The target was a guanylate cyclase from the Terrabacteria group, possibly a single domain of the enzyme.

Target sequence: MAKEVMDRKASDNEYLHKDFHFSMNVGLEFVRENYGRDGVVEYLKTFSSHYYAPLTQGLKEQGLSVLRDYFQKIYEIEKADCKIEYSEDLMTVAIHECPALKHFKKMKVTPSSLYILTTLTVYETICEGTPFAFECLEYDCATGKSVLKFFRRDLL

Starting minibinder: GLSPEEYLEYLLKILKENADNSDDDTAEEIIEELDELYEEAVSNTDDEEDRKIFKKIYEIFKILVKVFF

Predicted starting complex, target first:
Amino acid sequence: MAKEVMDRKASDNEYLHKDFHFSMNVGLEFVRENYGRDGVVEYLKTFSSHYYAPLTQGLKEQGLSVLRDYFQKIYEIEKADCKIEYSEDLMTVAIHECPALKHFKKMKVTPSSLYILTTLTVYETICEGTPFAFECLEYDCATGKSVLKFFRRDLL
Amino acid sequence: GLSPEEYLEYLLKILKENADNSDDDTAEEIIEELDELYEEAVSNTDDEEDRKIFKKIYEIFKILVKVFF
């Protein structure tokens, strides 16, 4: 009773991103069904360019510390673990489990087969036009366990 | 008022109903309906966190409509 009610009450739920994750998955499935994989890529590039524009600008102006602070903030909100190794030229983010995929398992929602692109395409797009690039070193599709690398292009 | 889940279901219904519609003004008509539903959703709740969630859902689908419709 209380558990079921608490999942419905926004003021009791510090996981404010669950409806965002679910809504993104619903949108991605609509796009995949009607416009294919290329449609999903086009959508995510456009979405990232608008929704994450402040991160891209911060990368240009301040560098990787903007992403470090972003990952710390988001994973604190998600009550999830990520391990960040940071320098001004190189940052790796080790994610134990993707909070969105964890949420989908709990709610018995099947993630889009293309959900990985919310990591790959989005972060690649965030880095476009900045001194920094993105590479995904590891990604487990079942859990979203992953290692993300952000690095200054000219030094590598 | 609408819950974030009910809002999402309504937006998806609108997109599905228009998926085969190729009329030149379909995007503008969908966006007008999305805007109206968004304003109704945020005005009919006293929960600030729900308003933030409505805004995020709205942004996801508004961009989707602009890209594809």

Every structure and outcome here came from computation, and no binding was measured.

The first round, Glu5Ile/Phe69Gln, was predicted to destabilize the complex severely. Binder Glu5 had only grazed target Arg8, and isoleucine found no lasting partner. Binder Phe69 had rested against target Phe30, whereas glutamine merely brushed Tyr35, and the binder's Leu12 and Ala19 lost Phe30 too. Disturbing the nonpolar cover over that ring was a plausible cause, although the two changes were not separated.

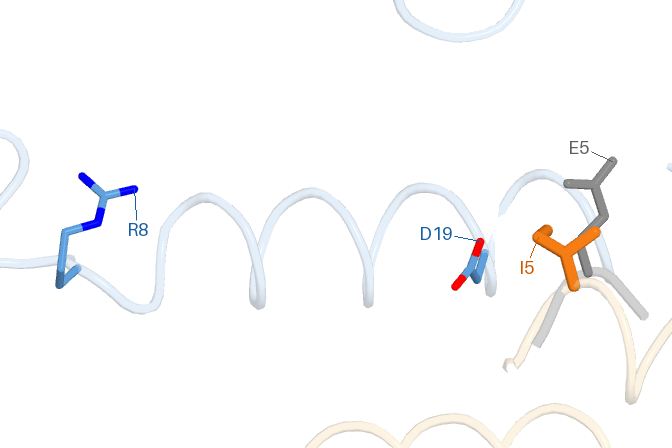
Glu5Ile near target Arg8 and Asp19, with the old side chain in gray, the new one in orange and target residues in blue. These views use one predicted model apiece and draw its polar contacts as dashes; the text goes by what most predictions agree on, which may be fewer bonds.

Round two, Leu15Glu, scored far below the parent, still the starting design. The glutamate reached target Phe30 as the leucine had, but binder Leu64 lost target Gly27, and binder Phe69 lost Phe30. A carboxylate is costly to strip of water, and an aromatic ring offers little in return, which probably explained the penalty.

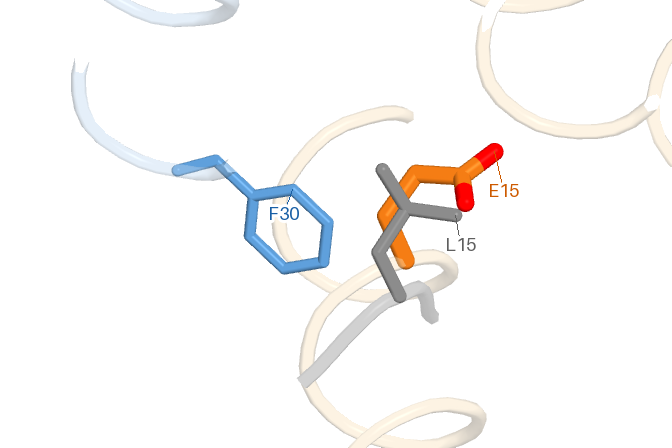
Leu15Glu beside target Phe30.

With Leu15Glu/Ile63Leu in round three, the modelled interaction again became much weaker. Binder Leu63 kept the isoleucine's partners, target Tyr43, Thr46 and Phe47, while the binder's Leu8, Ile60 and Leu64 let go of target Val26, Phe47 and Gly27, respectively. Since Leu15Glu had been damaging alone, all that could be said of Leu63 was that it brought no rescue.

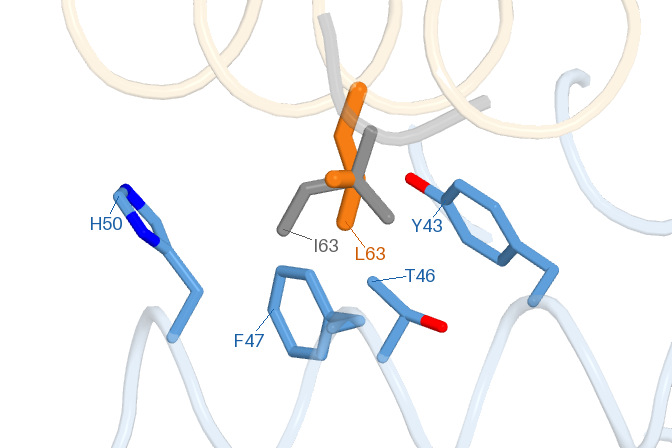
Ile63Leu with target Tyr43, Thr46, Phe47 and His50.

Round four, Ala19Val/Glu49Asp, was predicted to stabilize the complex, and it became the parent. In a binder loop, Ala19 had touched only target Phe30; the larger valine kept that contact and reached Asn34 as well. In the binder's third helix, Asp49 gave up the glutamate's faint contacts with target Ala10 and Leu16. The valine's extra nonpolar surface seemed the likelier benefit, though it was not tested alone.

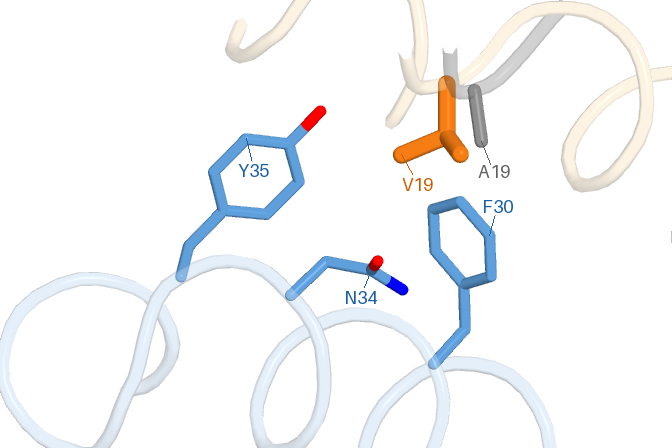
Ala19Val with target Phe30, Asn34 and Tyr35.

Leu8Phe/Lys16Leu/Glu59Met/Ile60Val made a far poorer predicted binder in round five. Binder positions 8 and 16 kept their partners, and Met59 lost the glutamate's slight touch on target Tyr51. Binder Ile60 had nestled among target Phe20, Ser23, Met24 and Phe47, and the shorter valine no longer reached Ser23. The binder also shifted, taking its Phe61 off target Gly27. Added bulk at 8 and lost bulk at 60 could both have spoiled the fit.

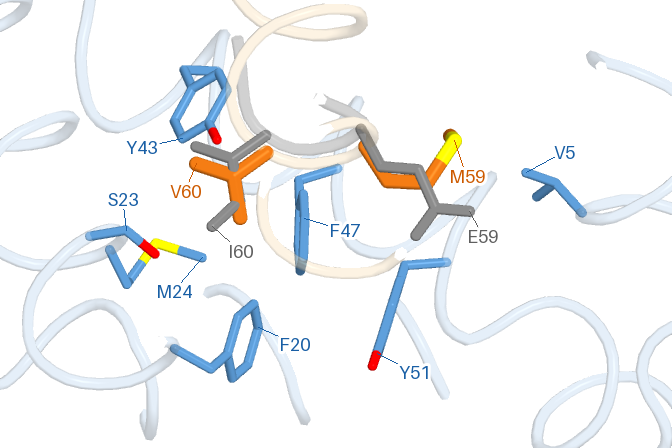
Ile60Val and Glu59Met with target Val5, Phe20, Ser23, Met24, Tyr43, Phe47 and Tyr51.

In round six, Lys56Arg/Phe69Met scored below the parent. Binder Lys56 had lain against target Phe20 and hydrogen-bonded to Tyr51; arginine kept only the Phe20 contact. Binder Met69 still met target Phe30, but with a flexible chain in place of a ring. Either difference might have mattered, and a new contact between binder Phe61 and target Val26 did not compensate.

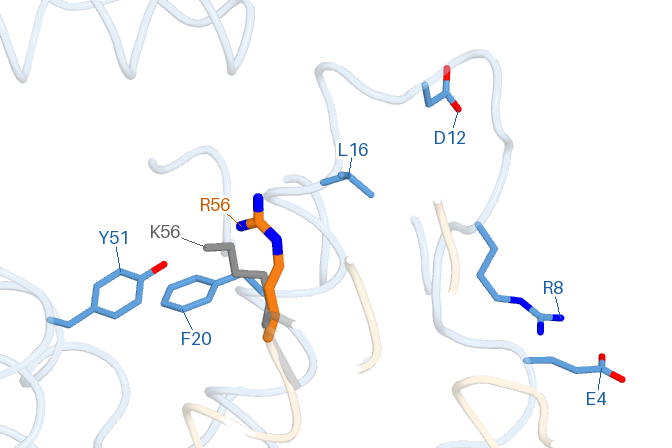
Lys56Arg with target Glu4, Arg8, Asp12, Leu16, Phe20 and Tyr51.

Round seven, Asp49Pro/Phe61His, was predicted to be severely damaging. The binder could not be placed reliably, so there were no new contacts to interpret. In the parent, binder Phe61 had covered target Gly27, and Asp49 had no persistent partner. Histidine might have been too polar for that spot, or proline might have disturbed the third helix.

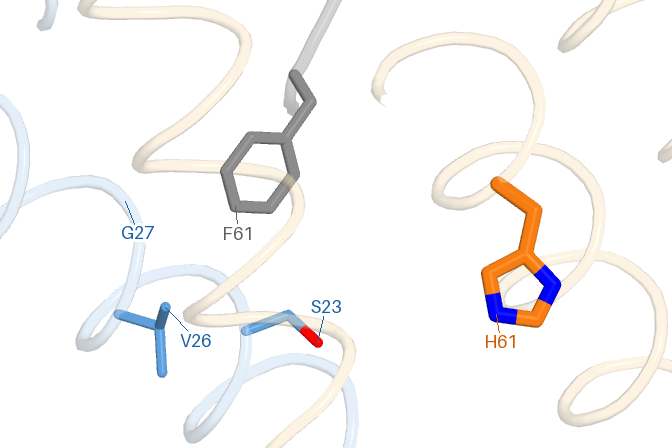
Phe61His, with the variant overlaid on the parent's pose, near target Ser23, Val26 and Gly27.

The modelled interaction weakened sharply with Leu12Phe/Lys56Met in round eight. Binder Phe12 retained the leucine's partners, target Val26 and Phe30. Binder Met56 stayed on target Phe20 and added Asp19, but could not hydrogen-bond to Tyr51. Crowding by the larger ring was conceivable, yet these modest contact differences did not explain so large a drop.

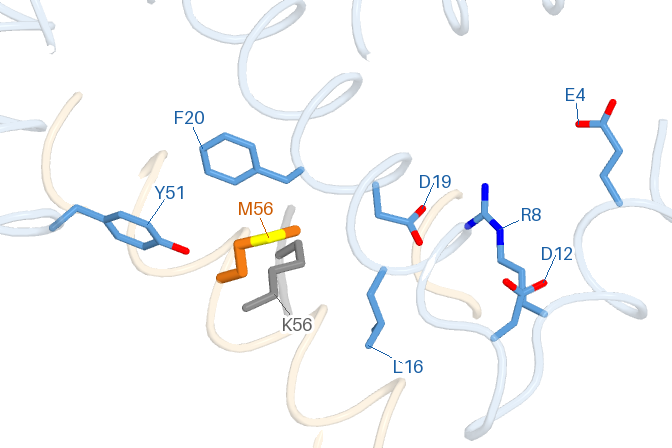
Lys56Met with target Glu4, Arg8, Asp12, Leu16, Asp19, Phe20 and Tyr51.

Ile53Val, in round nine, was predicted to be tolerated, and the parent stayed. Both side chains, in the binder's third helix, touched target Leu16 and Asp19, so the isoleucine's extra carbon apparently contributed little.

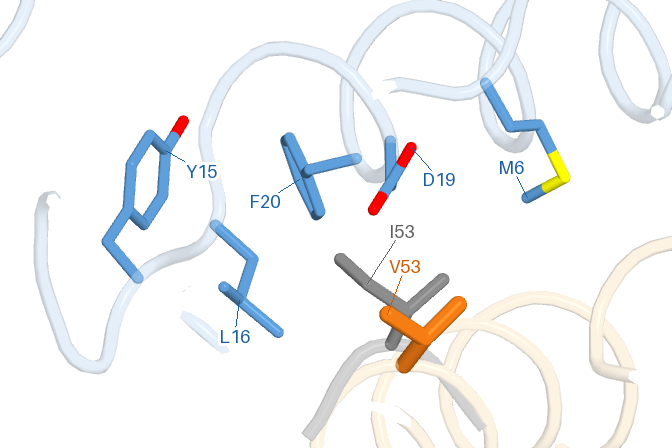
Ile53Val with target Met6, Tyr15, Leu16, Asp19 and Phe20.

Round ten, Leu8Thr, gave a better predicted binder and was carried forward. In the binder's first helix, threonine kept the leucine's contacts with target Phe22, Ser23 and Val26 and added a hydrogen bond to Ser23. The binder settled differently, its Ile53 leaving target Leu16 and its Phe61 leaving Gly27. Threonine offers both a methyl and a hydroxyl, which probably suited this mixed patch of nonpolar side chains and a serine.

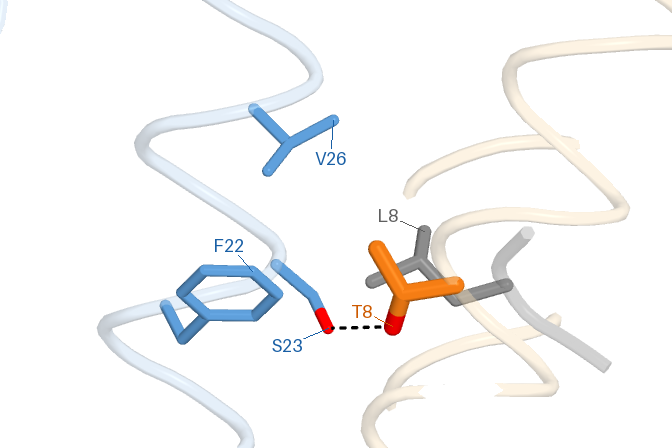
Leu8Thr with target Phe22, Ser23 and Val26.

Tyr38Lys/Val67Ala scored about level with the new parent in round eleven and was not kept. Position 38, in the binder's second helix, had no regular contact either way. Binder Val67 had leaned on target Glu42 and Thr46, whereas alanine only skimmed Glu42, suggesting that those contacts were dispensable.

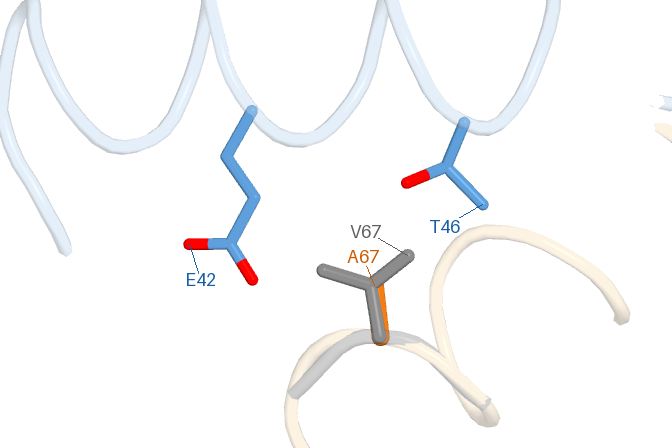
Val67Ala with target Glu42 and Thr46.

Round twelve, Pro4Lys/Glu59Gln/Ile60Thr/Val67Pro, was predicted to destabilize the complex greatly. Binder position 4 lost target Asp19, position 59 lost the salt bridge to Arg8 that it made in this parent, and position 67 lost Glu42 and Thr46. Binder Thr60 kept a backbone hydrogen bond to target Tyr43 but none of the isoleucine's packing. Emptying that largely hydrophobic site looked costly, though proline in the third helix was another suspect.

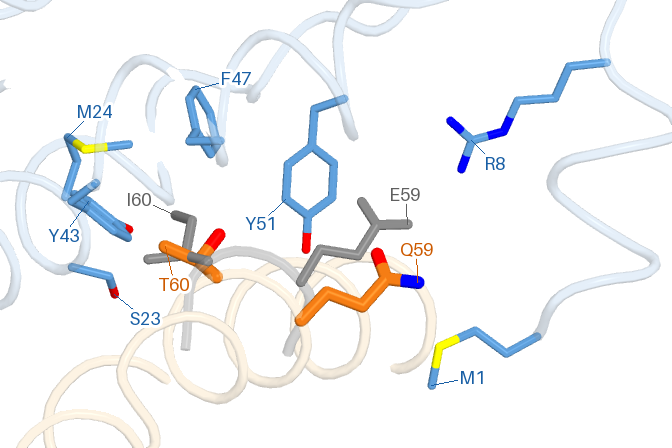
Ile60Thr and Glu59Gln with target Met1, Arg8, Ser23, Met24, Tyr43, Phe47 and Tyr51.

Glu59Phe left the modelled interaction essentially unchanged in round thirteen and was set aside. The binder traded its salt bridge with target Arg8 for ring contacts with Val5, Met6, Phe47, His50 and Tyr51, and its Lys56 and Ile63 also gained neighbors. The new packing may simply have offset the lost charge pair; a broader interface did not guarantee a better design.

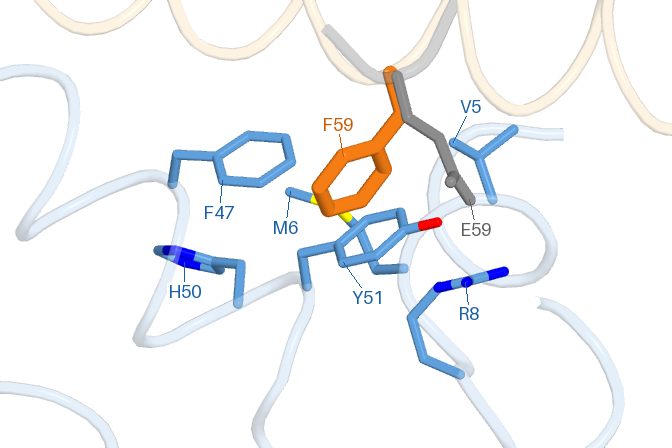
Glu59Phe with target Val5, Met6, Arg8, Phe47, His50 and Tyr51.

In round fourteen, Lys56Leu was predicted to be tolerated, without displacing the parent. The binder's leucine stayed on target Phe20 and replaced the hydrogen bond to Tyr51 with nonpolar contact. That bond was therefore not essential here, which cautioned against blaming its loss alone in rounds six and eight.

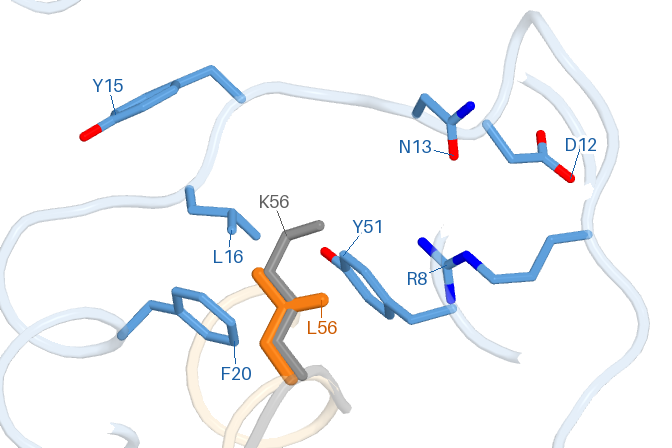
Lys56Leu with target Arg8, Asp12, Asn13, Tyr15, Leu16, Phe20 and Tyr51.

Round fifteen, Glu32Gln, scored much like the parent, which was retained. Neither side chain, in the binder's second helix, engaged the target consistently, so removing the charge presumably had little to affect.

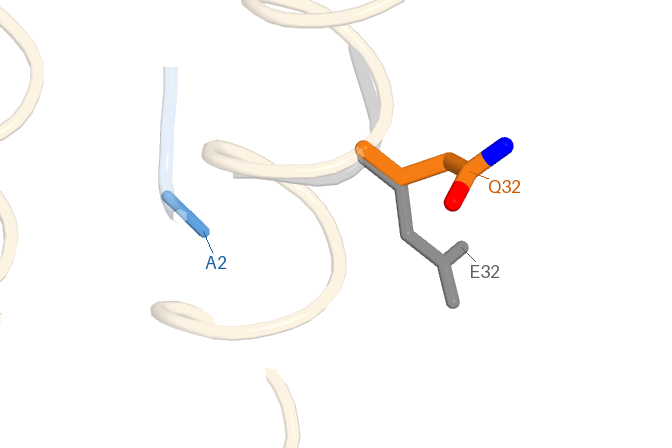
Glu32Gln with target Ala2.

Asp35His/Tyr38Met was neither a better nor a poorer predicted binder in round sixteen, and was dropped. Both positions, also in the second helix, stayed clear of the target. The binder nevertheless moved: its Asp50 formed a salt bridge with target Arg8, and its Ile53 and Phe61 regained Leu16 and Gly27, without evident benefit.

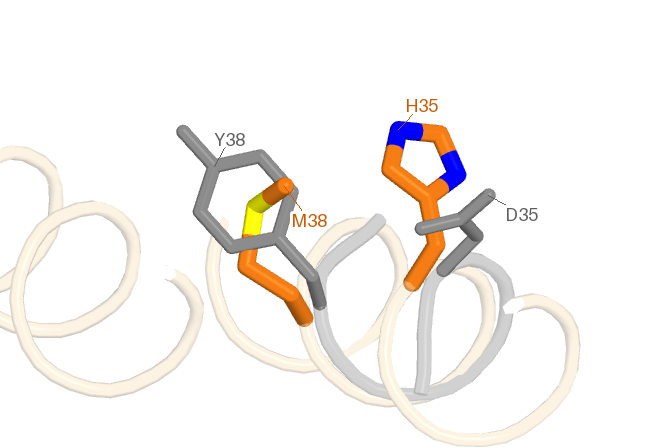
Asp35His and Tyr38Met, with the parent overlaid on the new pose and no target residue near enough to draw.

In round seventeen, Asp35Ser/Glu59Asp/Ile60Val/Leu64Phe scored far below the parent. Binder position 35 remained uninvolved, Asp59 missed target Arg8, and Val60 lost Ser23, Met24 and Phe47. Binder Phe64 kept target Gly27, Val31 and Tyr43 but lost Phe30; the binder's Phe69 also left Phe30, and its Val19 left Asn34. Underfilling position 60 while overfilling 64 could have unseated the third helix, although no single change was isolated.

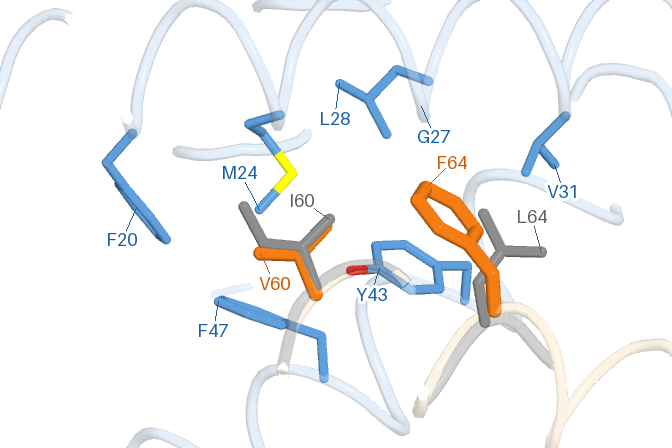
Ile60Val and Leu64Phe, with the parent overlaid on the new pose, among target Phe20, Met24, Gly27, Leu28, Val31, Tyr43 and Phe47.

Round eighteen, Leu12Ala/Glu39Ala, made little difference to the modelled interaction, and the parent stood. Binder position 39 had no lasting partner, while Ala12 lost target Phe30 and hardly reached Val26. The binder's Lys16 and Val19 lost target Phe30 and Asn34, respectively, and its Glu9 gained Phe22. Position 12 apparently did not need a large side chain.

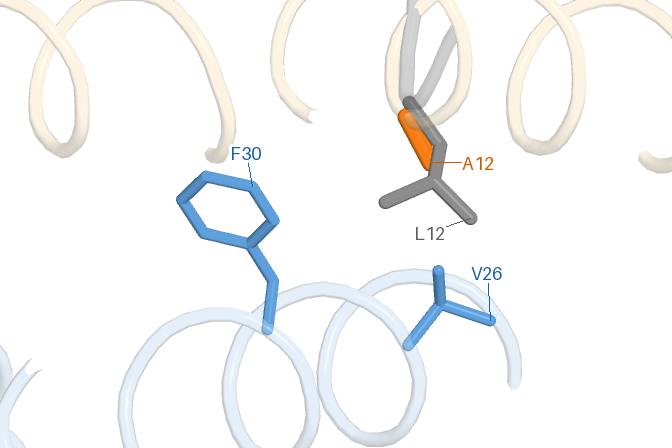
Leu12Ala with target Val26 and Phe30.

Round nineteen, Lys52Ile/Ile53Ser/Ile63Thr/Leu64Ile, was predicted to be advantageous and became the parent. Binder Ile52 lightly touched target Leu16, where lysine had no stable contact. Binder Ser53 gave up target Phe20 but hydrogen-bonded to Asp19. Binder Thr63 kept target Tyr43, Thr46 and Phe47, and Ile64 kept Gly27, Phe30, Val31 and Tyr43. A hydroxyl suits a carboxylate better than a hydrocarbon does, so Ser53 may have helped, but the credit belonged to the set. The gain came despite binder Asp50 approaching the like-charged target Asp19.

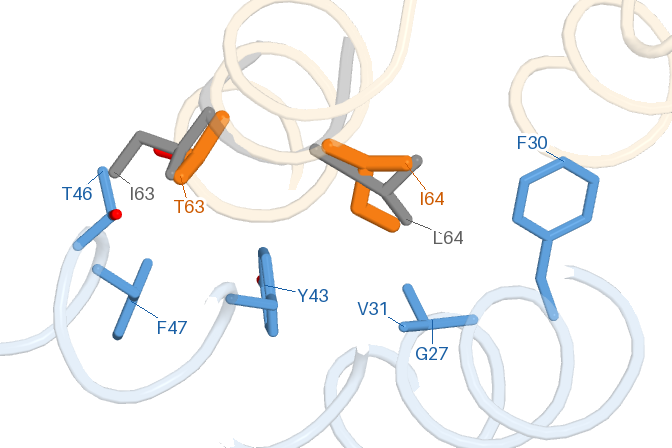
Leu64Ile and Ile63Thr, with the previous parent overlaid on the new pose, among target Gly27, Phe30, Val31, Tyr43, Thr46 and Phe47.

That design was the best overall, a far better predicted binder than the start, with a confidently modelled interface. It carried Leu8Thr/Ala19Val/Glu49Asp/Lys52Ile/Ile53Ser/Ile63Thr/Leu64Ile.

Final sequence: GLSPEEYTEYLLKILKENVDNSDDDTAEEIIEELDELYEEAVSNTDDEDDRISFKKIYEIFKTIVKVFF

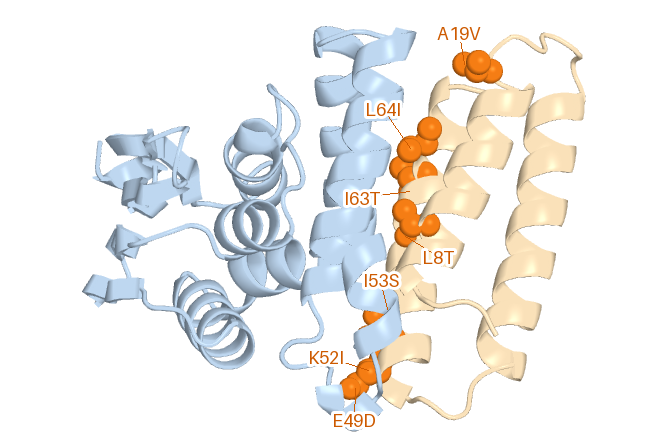
The whole final complex, with the target in pale blue, the binder in pale orange and side chains differing from the start as orange spheres.

What the predictions favored was a hydrophobic face, built from the binder's first and third helices, against the target's helical surface from Phe20 to Phe47. Target Phe30 was best surrounded by nonpolar groups, including the binder's Leu15, Val19 and Phe69. In the third helix, the best design used isoleucine at 60 against target Phe20, Met24 and Phe47, a branched aliphatic residue at 64 over Gly27, and Phe68 against Val31, Tyr35, Gly39 and Tyr43, although position 68 was never varied.

The predictions also favored small hydroxyl side chains facing polar target groups: most clearly binder Thr8 with target Ser23 and, less certainly, binder Ser53 with target Asp19. Binder position 63 accommodated threonine, 56 accepted lysine or leucine, 59 accepted glutamate or phenylalanine, and 12 and 67 tolerated alanine. Changes confined to the second helix made little difference.

The clearest thing to avoid was a negative charge at binder position 15, beside target Phe30. The predictions also disfavored shrinking Ile60, replacing Phe61 or Phe69, placing bulky rings at 8, 12 or 64, and putting proline into the third helix, though each of these was seen only alongside other changes.